# Replacements in a nanobody against a GreA/GreB domain protein

The target is a transcription elongation factor GreA/GreB C-terminal domain-containing protein from Actinomycetes.

Target sequence: MTSSQTVWITPAAHERLQEELATLQQLTDEVADEEGSDENTAAIQRARRARIQEIHDLLVNAVVGEDPPNDGIAEPGMVVTVRFDDDDDTETFLLGVRGAEYGEIEVYSVQSPLGSAIVGARPGEKRTYTLPSGATATVTLLNAVPYGMHAAEDAKADAK

Starting nanobody, numbered sequentially: QWQLVESGGGLVQAGGSLRLSCTASGFTLRRILMGWYRQTAGNEREWVAFISSRGKPYYADSVKGRFTISRDNAKNTVYLQMNSLKPEDTAVYYCAAFLRADPDRTHWGQGTPVTVSS

Predicted starting complex, target first:
């Protein structure tokens, strides 16, 4: 895996991005057929072209749906739980792409301060990042499991 | 979208007290840290205090013992009780909020002016 440009997404998120791309391309084609010369139309088309480029970049760099090894290491595609050492609060999130995917799980990328700090950590390992006050936040990795295993456990719990 | 609404600023004599409040709103809010910065003309914003979602306060050395920060999580509101005010506390006070996981995206209020006269 190369550095921060490789991103992990679910198959559902990949499909939604492809659907959004197709929609944006159709909308861009429709305005090209219409005579639109005002500033509102130009601004909309600029936003659509920018989003089209974003989606292309995401899709080119995406690793779709393949679980990382189940070795407990925090990496893209893992659902991780961390403890904030200063007040013992915890947070569970997926290391992945925040694109069009909605769900009940929080998603942070490896480019976020917490994500970049926790990537590569093993259970029990502490990592740090800087708060806006200049103070150091310390977190402990408690658990990392592949997204596919987490999703399978949620499906079993729901079936009860 | 987050919105931050500050109140409680004003004019007070040295040695006096003011209480600032800041309410955050937004349906996508998660674990947030809230706090206060202040700014005088021509200077960068100076951190004053912040408070964690679980209520742990942190203070700049210049205000320790005089200022108290508190939080009402049910109302997403943070209070700054400022006692023993000095003329050097005169500034525009800004509420700040950020996600604990992504502190590089700080949201700012509009600012509330505080003037401490001698």
């Amino acid at each position: 895996m190369t550095s921060s440009q490789t991103v992990w997404i679910t198959p559902a998120a990949h499909e939604r991005l492809q659907e959004e791309l197709a929609t944006l391309q159709q909308l861009t084609d429709e305005v090209a057929d219409e005579e639109g010369s005002d500033e509102n139309t130009a601004a909309i088309q600029r936003a659509r072209r920018a989003r089209i480029q974003e989606i292309h970049d995401l899709l080119v760099n995406a690793v779709v749906g393949e679980d990382p090894p189940n070795d407990g290491i925090a990496e893209p595609g893992m659902v991780v739980t961390v403890r904030f050492d200063d007040d013992d609060d915890t947070e569970t999130f997926l290391l992945g792409v925040r694109g069009a995917e909605y769900g009940e799980i929080e998603v942070y990328s490896v480019q976020s301060p917490l994500g970049s700090a926790i990537v590569g950590a093993r259970p029990g390992e502490k990592r740090t990042y800087t708060l806006p006050s200049g103070a150091t936040a310390t977190v402990t990795l408690l658990n990392a499991v592949p997204y596919g295993m987490h999703a399978a456990e949620d499906a079993k719990a729901d079936a009860k | 979208q987050w919105q931050l609404v500050e109140s409680g600023g004003g004019l007070v004599q040295a040695g006096g007290s003011l209480r600032l409040s800041c309410t955050a709103s937004g349906f996508t809010l998660r674990r947030i840290l809230m706090g206060w910065y202040r700014q005088t003309a021509g200077n960068e914003r100076e951190w004053v205090a912040f408070i964690s979602s679980r209520g742990k306060p942190y203070y700049a050395d210049s205000v320790k013992g005089r200022f108290t920060i508190s939080r009402d999580n049910a109302k997403n509101t943070v209070y700054l009780q400022m006692n023993s005010l000095k003329p050097e506390d005169t500034a525009v006070y800004y509420c700040a909020a950020f996600l604990r996981a992504d502190p590089d995206r700080t949201h700012w209020g509009q600012g509330t002016p505080v003037t401490v006269s001698s």

All structures and binding outcomes here are computational estimates, and none has been measured.

## 1. p.Arg100Trp

Q: What does p.Arg100Trp do in the nanobody's CDR3?

A: Predicted binding is reduced. Arg100 rests against target Phe84, forms salt bridges with Asp86 and Asp87, and hydrogen-bonds through its backbone to Tyr129. Tryptophan cannot pair with those charges, and the variant has no reliable modelled placement. The starting design remains the incumbent, the best so far.

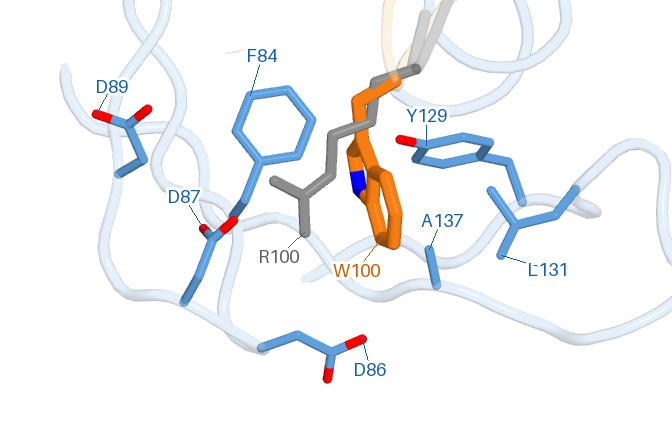
The p.Arg100Trp site, with the old side chain gray, the new one orange, and target residues including Phe84, Asp86 and Asp87 blue. In every panel, a dashed line is a polar contact in that particular model; the text follows the consensus of the predictions, so the two can differ.

## 2. p.Arg54Lys

Q: How does p.Arg54Lys fare in CDR2?

A: It is predicted to be harmless. Lysine gives up contact with target Asp87 but keeps the salt bridge to Asp89, suggesting that either positive residue serves. The incumbent stays.

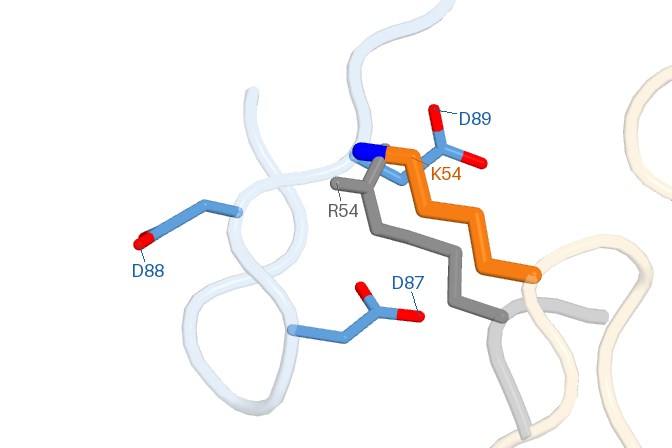
The p.Arg54Lys replacement beside target Asp87, Asp88 and Asp89.

## 3. p.Phe50Ala + p.Arg54Pro + p.Phe98Lys

Q: What follows from p.Phe50Ala + p.Arg54Pro + p.Phe98Lys, across CDR2 and CDR3?

A: The combination is predicted to be harmful and is dropped. In the incumbent, Phe50 meets target Ser133, Arg54 pairs with target Asp89, and Phe98 covers target Pro132. The variant cannot be placed with confidence, and no single replacement can be blamed.

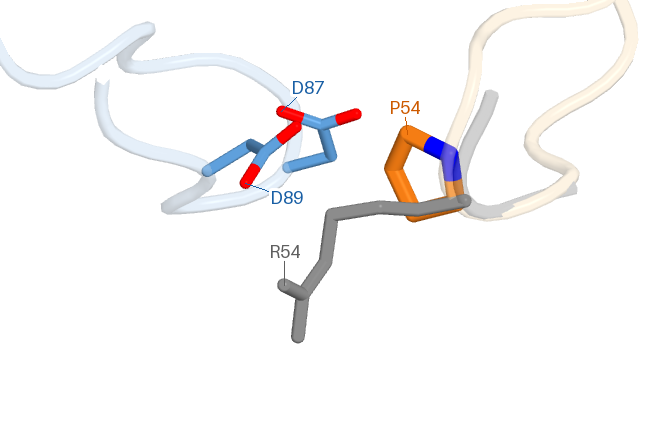
The p.Arg54Pro replacement, overlaid on the earlier pose, with target Asp87 and Asp89.

## 4. p.Arg100Ile

Q: What happens with p.Arg100Ile in CDR3?

A: Predicted binding is reduced, so arginine stays. No dependable complex emerges. Isoleucine is hydrophobic, like target Phe84, but offers Asp86 and Asp87 no countercharge, which may explain the loss.

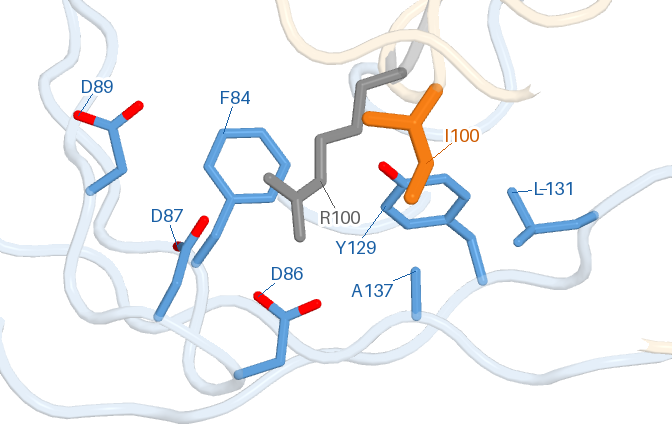
The p.Arg100Ile site among target Phe84, Asp86, Asp87 and Tyr129.

## 5. p.Phe50Ser

Q: Does p.Phe50Ser in CDR2 make a difference?

A: Predicted binding is essentially unchanged. Phenylalanine lies against target Ser133, whereas serine makes no lasting contact, so that packing appears dispensable. The incumbent keeps Phe50.

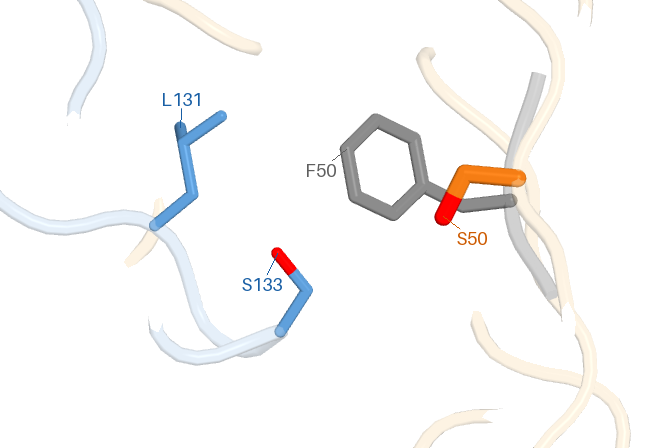
The p.Phe50Ser replacement near target Leu131 and Ser133.

## 6. p.Ser53Gly + p.Phe98Gly + p.Thr106Ile

Q: How does p.Ser53Gly + p.Phe98Gly + p.Thr106Ile, spanning CDR2 and CDR3, compare?

A: It is predicted to be harmful, and the incumbent stands. Binder Ser53 and Thr106 only graze target Asp89 and Pro132, respectively, while binder Phe98 sits against Pro132. The variant's placement is uncertain. Losing the aromatic ring could matter, but so could the flexibility of two new glycines.

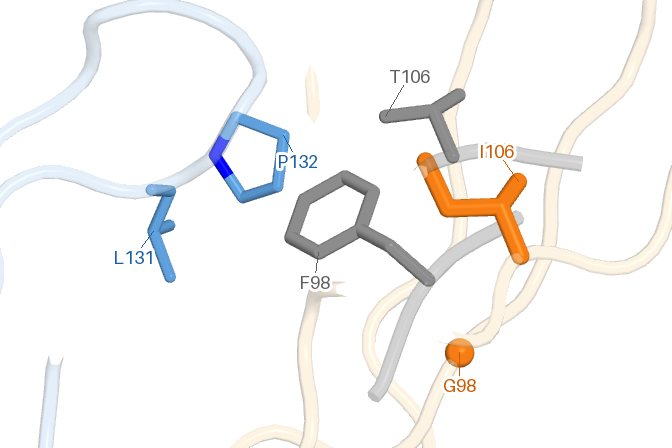
The p.Phe98Gly + p.Thr106Ile replacements with target Leu131 and Pro132.

## 7. p.Arg100Ser

Q: What about a small polar residue in CDR3, p.Arg100Ser?

A: Serine is predicted to be harmful and is not kept. The variant finds no convincing pose. Aromatic, aliphatic and small polar residues all fall short, suggesting that the target's Asp86 and Asp87 loop favors arginine's charge and reach.

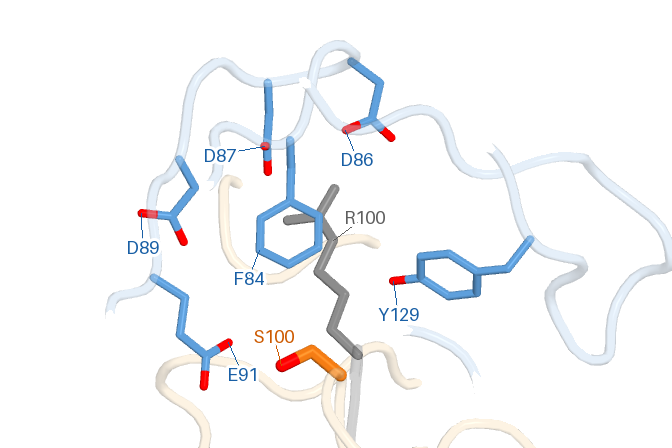
The p.Arg100Ser replacement, overlaid on the earlier pose, with target Phe84, Asp86 and Asp87.

## 8. p.Ala101Gly

Q: What does removing a CDR3 methyl group through p.Ala101Gly do?

A: Predicted binding is improved, making this the incumbent. Alanine's packing against target Tyr108 and Leu114 goes, but the backbone hydrogen bond with Leu114 survives, and binder Asp102 now meets Tyr108. Glycine may let the loop settle more comfortably.

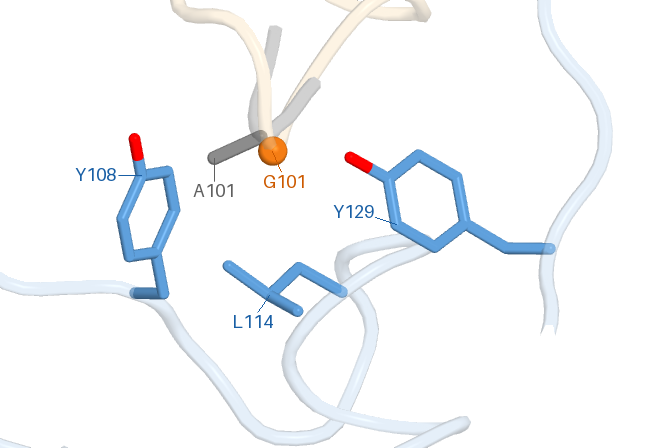
The p.Ala101Gly site with target Tyr108, Leu114 and Tyr129.

## 9. p.Arg30Tyr

Q: How does CDR1 respond to p.Arg30Tyr?

A: The replacement is predicted to be harmless. Neither residue engages the target consistently, which fits the lack of change. Arg30 stays.

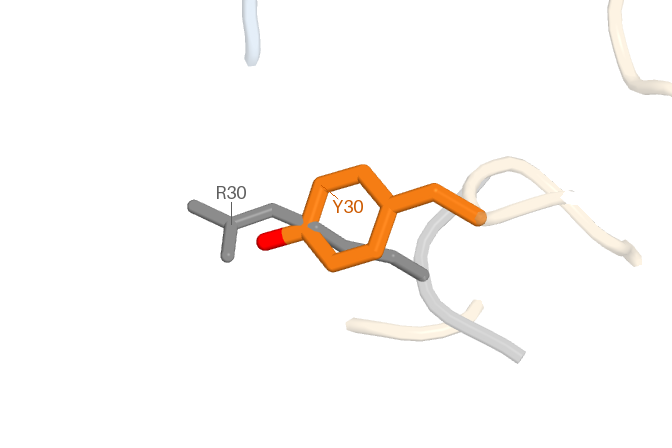
The p.Arg30Tyr site, with no target residue close enough to draw.

## 10. p.Leu99Trp

Q: What comes of p.Leu99Trp in CDR3?

A: Predicted binding is about unchanged, and the incumbent holds. Leucine leans on target Tyr108, whereas tryptophan only brushes Glu106 and Tyr108. Binder Asp104 also loses contact with target Pro113. Extra bulk seems to add nothing.

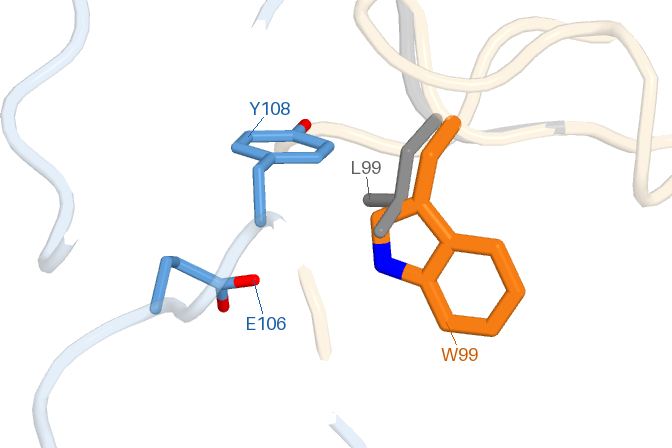
The p.Leu99Trp replacement beside target Glu106 and Tyr108.

## 11. p.Ser52Thr

Q: What does adding a CDR2 methyl group through p.Ser52Thr do?

A: It is predicted to be helpful and is carried forward. Ser52, hydrogen-bonded to target Asp87 in the starting design, hardly reaches it in the incumbent. Threonine makes that bond, perhaps because its branching steadies the hydroxyl.

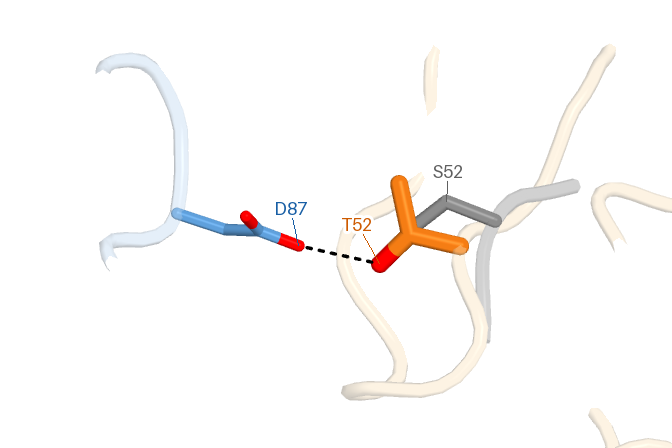
The p.Ser52Thr replacement beside target Asp87.

## 12. p.Thr106Leu

Q: How does p.Thr106Leu fare, late in CDR3?

A: Predicted binding is improved, giving a new incumbent. Neither residue holds a steady target contact, so local interactions do not explain the gain. Elsewhere, binder Phe50 gains packing with target Leu131, and binder Lys56 with target Asp86, so the effect may be indirect.

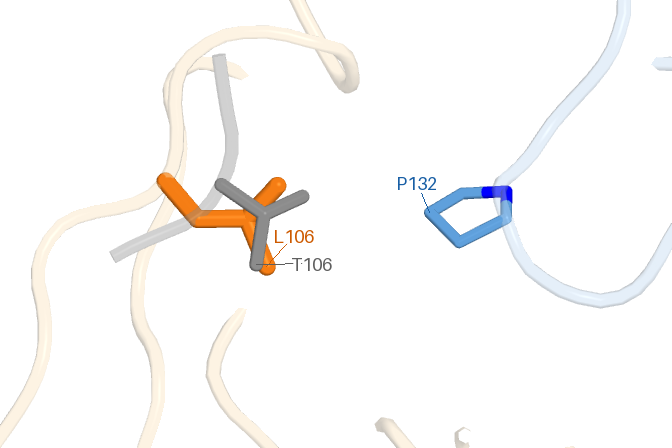
The p.Thr106Leu site with target Pro132.

## 13. p.Thr52Asp + p.Tyr58His + p.Arg100Ser

Q: What is the effect of p.Thr52Asp + p.Tyr58His + p.Arg100Ser in CDR2 and CDR3?

A: Predicted binding is greatly reduced, and the variant is discarded. Binder positions 52 and 58 lose their hydrogen bonds to target Asp87 and Asp86, and Ser100 keeps only the backbone bond to target Tyr129. Binder Arg54 and Lys56 also lose contacts, although Arg31 gains some, including a salt bridge to target Asp87. Removing a positive charge and adding a negative one beside this acidic loop is a plausible cause, but the individual effects cannot be separated.

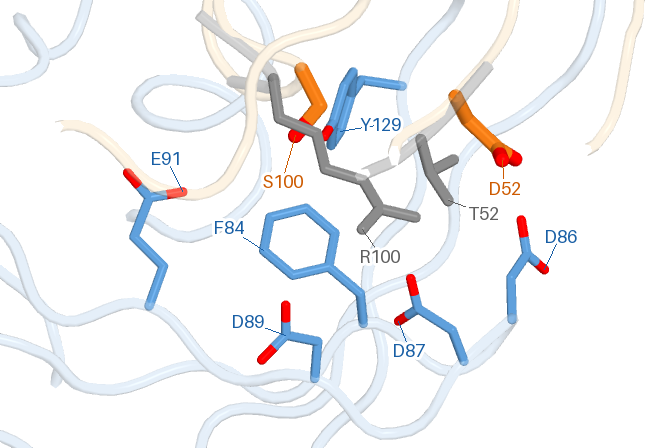
The p.Thr52Asp + p.Arg100Ser replacements with target Phe84, Asp86, Asp87 and Tyr129.

## 14. p.Leu99Arg

Q: What happens when p.Leu99Arg adds a charge to CDR3?

A: Arginine is predicted to be helpful and joins the incumbent. It keeps leucine's contact with target Tyr108 while adding a salt bridge to Glu106 and a hydrogen bond to the Val107 backbone. Binder Arg100 also pairs with target Asp89. These gains apparently outweigh the nearby positive charge of target Arg98.

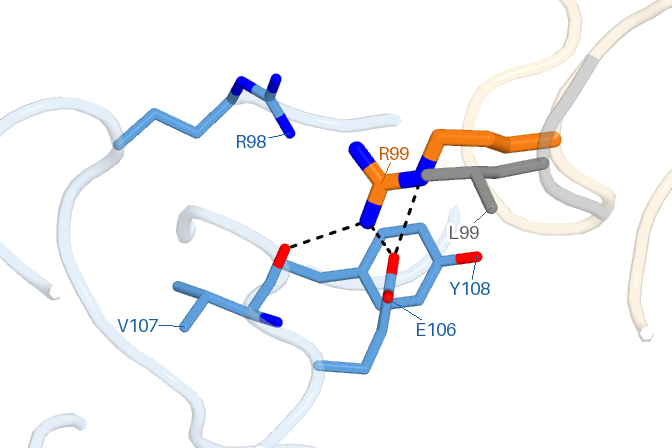
The p.Leu99Arg site among target Arg98, Glu106, Val107 and Tyr108.

## 15. p.Phe98Tyr

Q: What happens when p.Phe98Tyr adds a hydroxyl to CDR3?

A: It is predicted to be very harmful, so phenylalanine stays. Both rings rest on target Pro132, but binder Arg99 loses its bond to the target Val107 backbone. The hydroxyl may shift the loop, though the contacts hardly explain so large a loss.

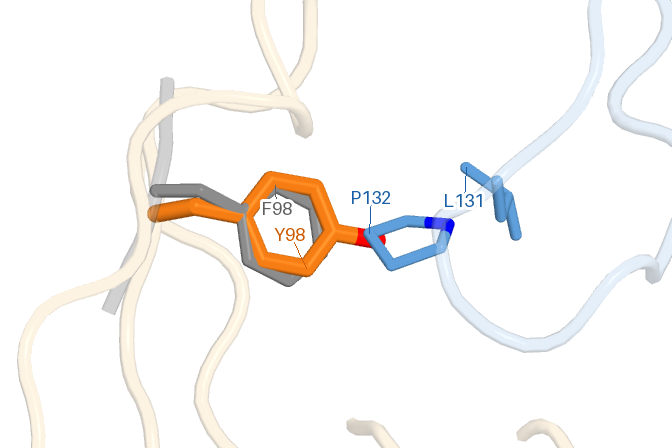
The p.Phe98Tyr replacement beside target Leu131 and Pro132.

## 16. p.Ser53Pro + p.Arg54Lys + p.Lys56Tyr

Q: How does CDR2 respond to p.Ser53Pro + p.Arg54Lys + p.Lys56Tyr?

A: Predicted binding is improved, and all three enter the incumbent. Pro53 gives up serine's hydrogen bond to target Asp89. Lys54 trades the Asp89 salt bridge for a bond to the target Asp87 backbone. Tyr56 still lies against target Asp86 and Asp87, without lysine's bond to the Asp86 backbone.

Binder Arg31 exchanges its links to target Asp89 and Thr90 for Thr92 and Glu106, and binder Arg100 loses its Asp86 salt bridge. A better-fitting loop shape might offset these losses, but no replacement can be credited alone.

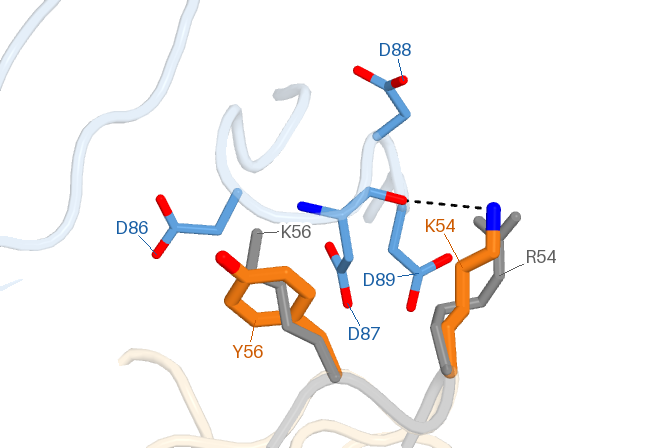
The p.Arg54Lys + p.Lys56Tyr replacements along target Asp86 to Asp89.

## 17. p.Arg100Thr + p.Gly101Phe + p.Leu106Tyr

Q: How does CDR3 respond to p.Arg100Thr + p.Gly101Phe + p.Leu106Tyr?

A: Predicted binding is sharply reduced, leaving the incumbent in place. There, Arg100 pairs with target Asp87, the Gly101 backbone bonds to target Tyr108 and Leu114, and Leu106 now touches target Pro132. The variant has no trustworthy pose. Lost charge and added bulk may both contribute.

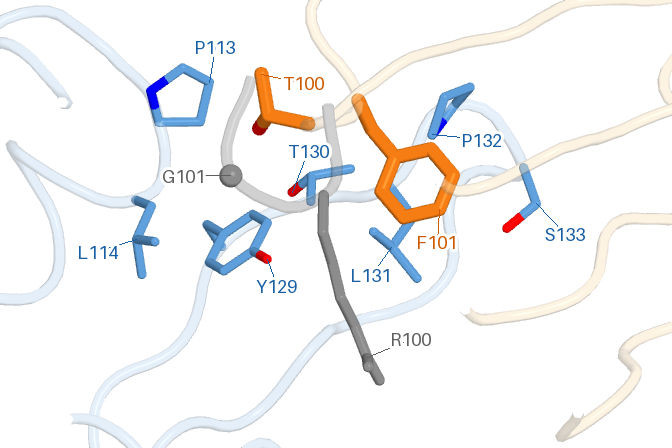
The p.Arg100Thr + p.Gly101Phe replacements, overlaid on the earlier pose, with target Leu114, Tyr129 and Pro132.

## What the target wants from a binder

The best design is variant 16, carrying p.Ser52Thr + p.Ser53Pro + p.Arg54Lys + p.Lys56Tyr + p.Leu99Arg + p.Ala101Gly + p.Thr106Leu. Its predicted binding is greatly improved over the start, and its interface is modelled confidently.

Final sequence: QWQLVESGGGLVQAGGSLRLSCTASGFTLRRILMGWYRQTAGNEREWVAFITPKGYPYYADSVKGRFTISRDNAKNTVYLQMNSLKPEDTAVYYCAAFRRGDPDRLHWGQGTPVTVSS

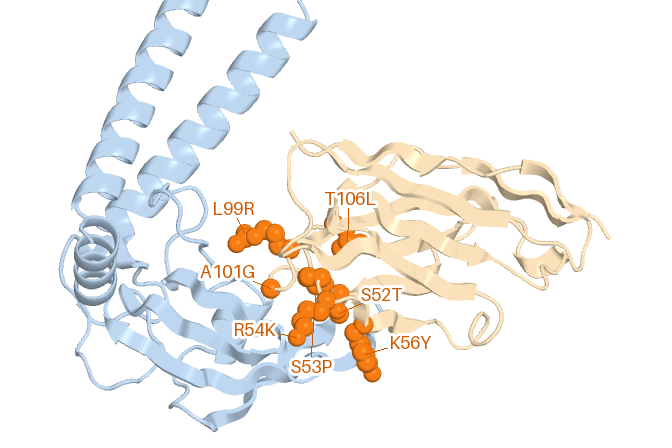
The whole final complex, with the target pale blue, the binder pale orange, and side chains that differ from the start as orange spheres.

In CDR3, the predictions favor two long, positive side chains: Arg100 against target Phe84 and Asp87, and Arg99 reaching target Glu106. They also favor a tiny Gly101, whose backbone bonds to target Leu114, and hydrophobic Phe98 and Leu106, which join binder Pro103 around target Pro132.

In CDR2, the favored design lines the target's acidic loop with hydrogen-bond donors, including Thr52 and Tyr58, while Pro53, Lys54 and Tyr56 help as a set. Binder positions 30 and 50 appear more tolerant, each on the evidence of one isolated replacement.

The predictions argue against neutral replacements for Arg100, tyrosine at binder position 98, and combinations that strip away partners of the target's acidic loop.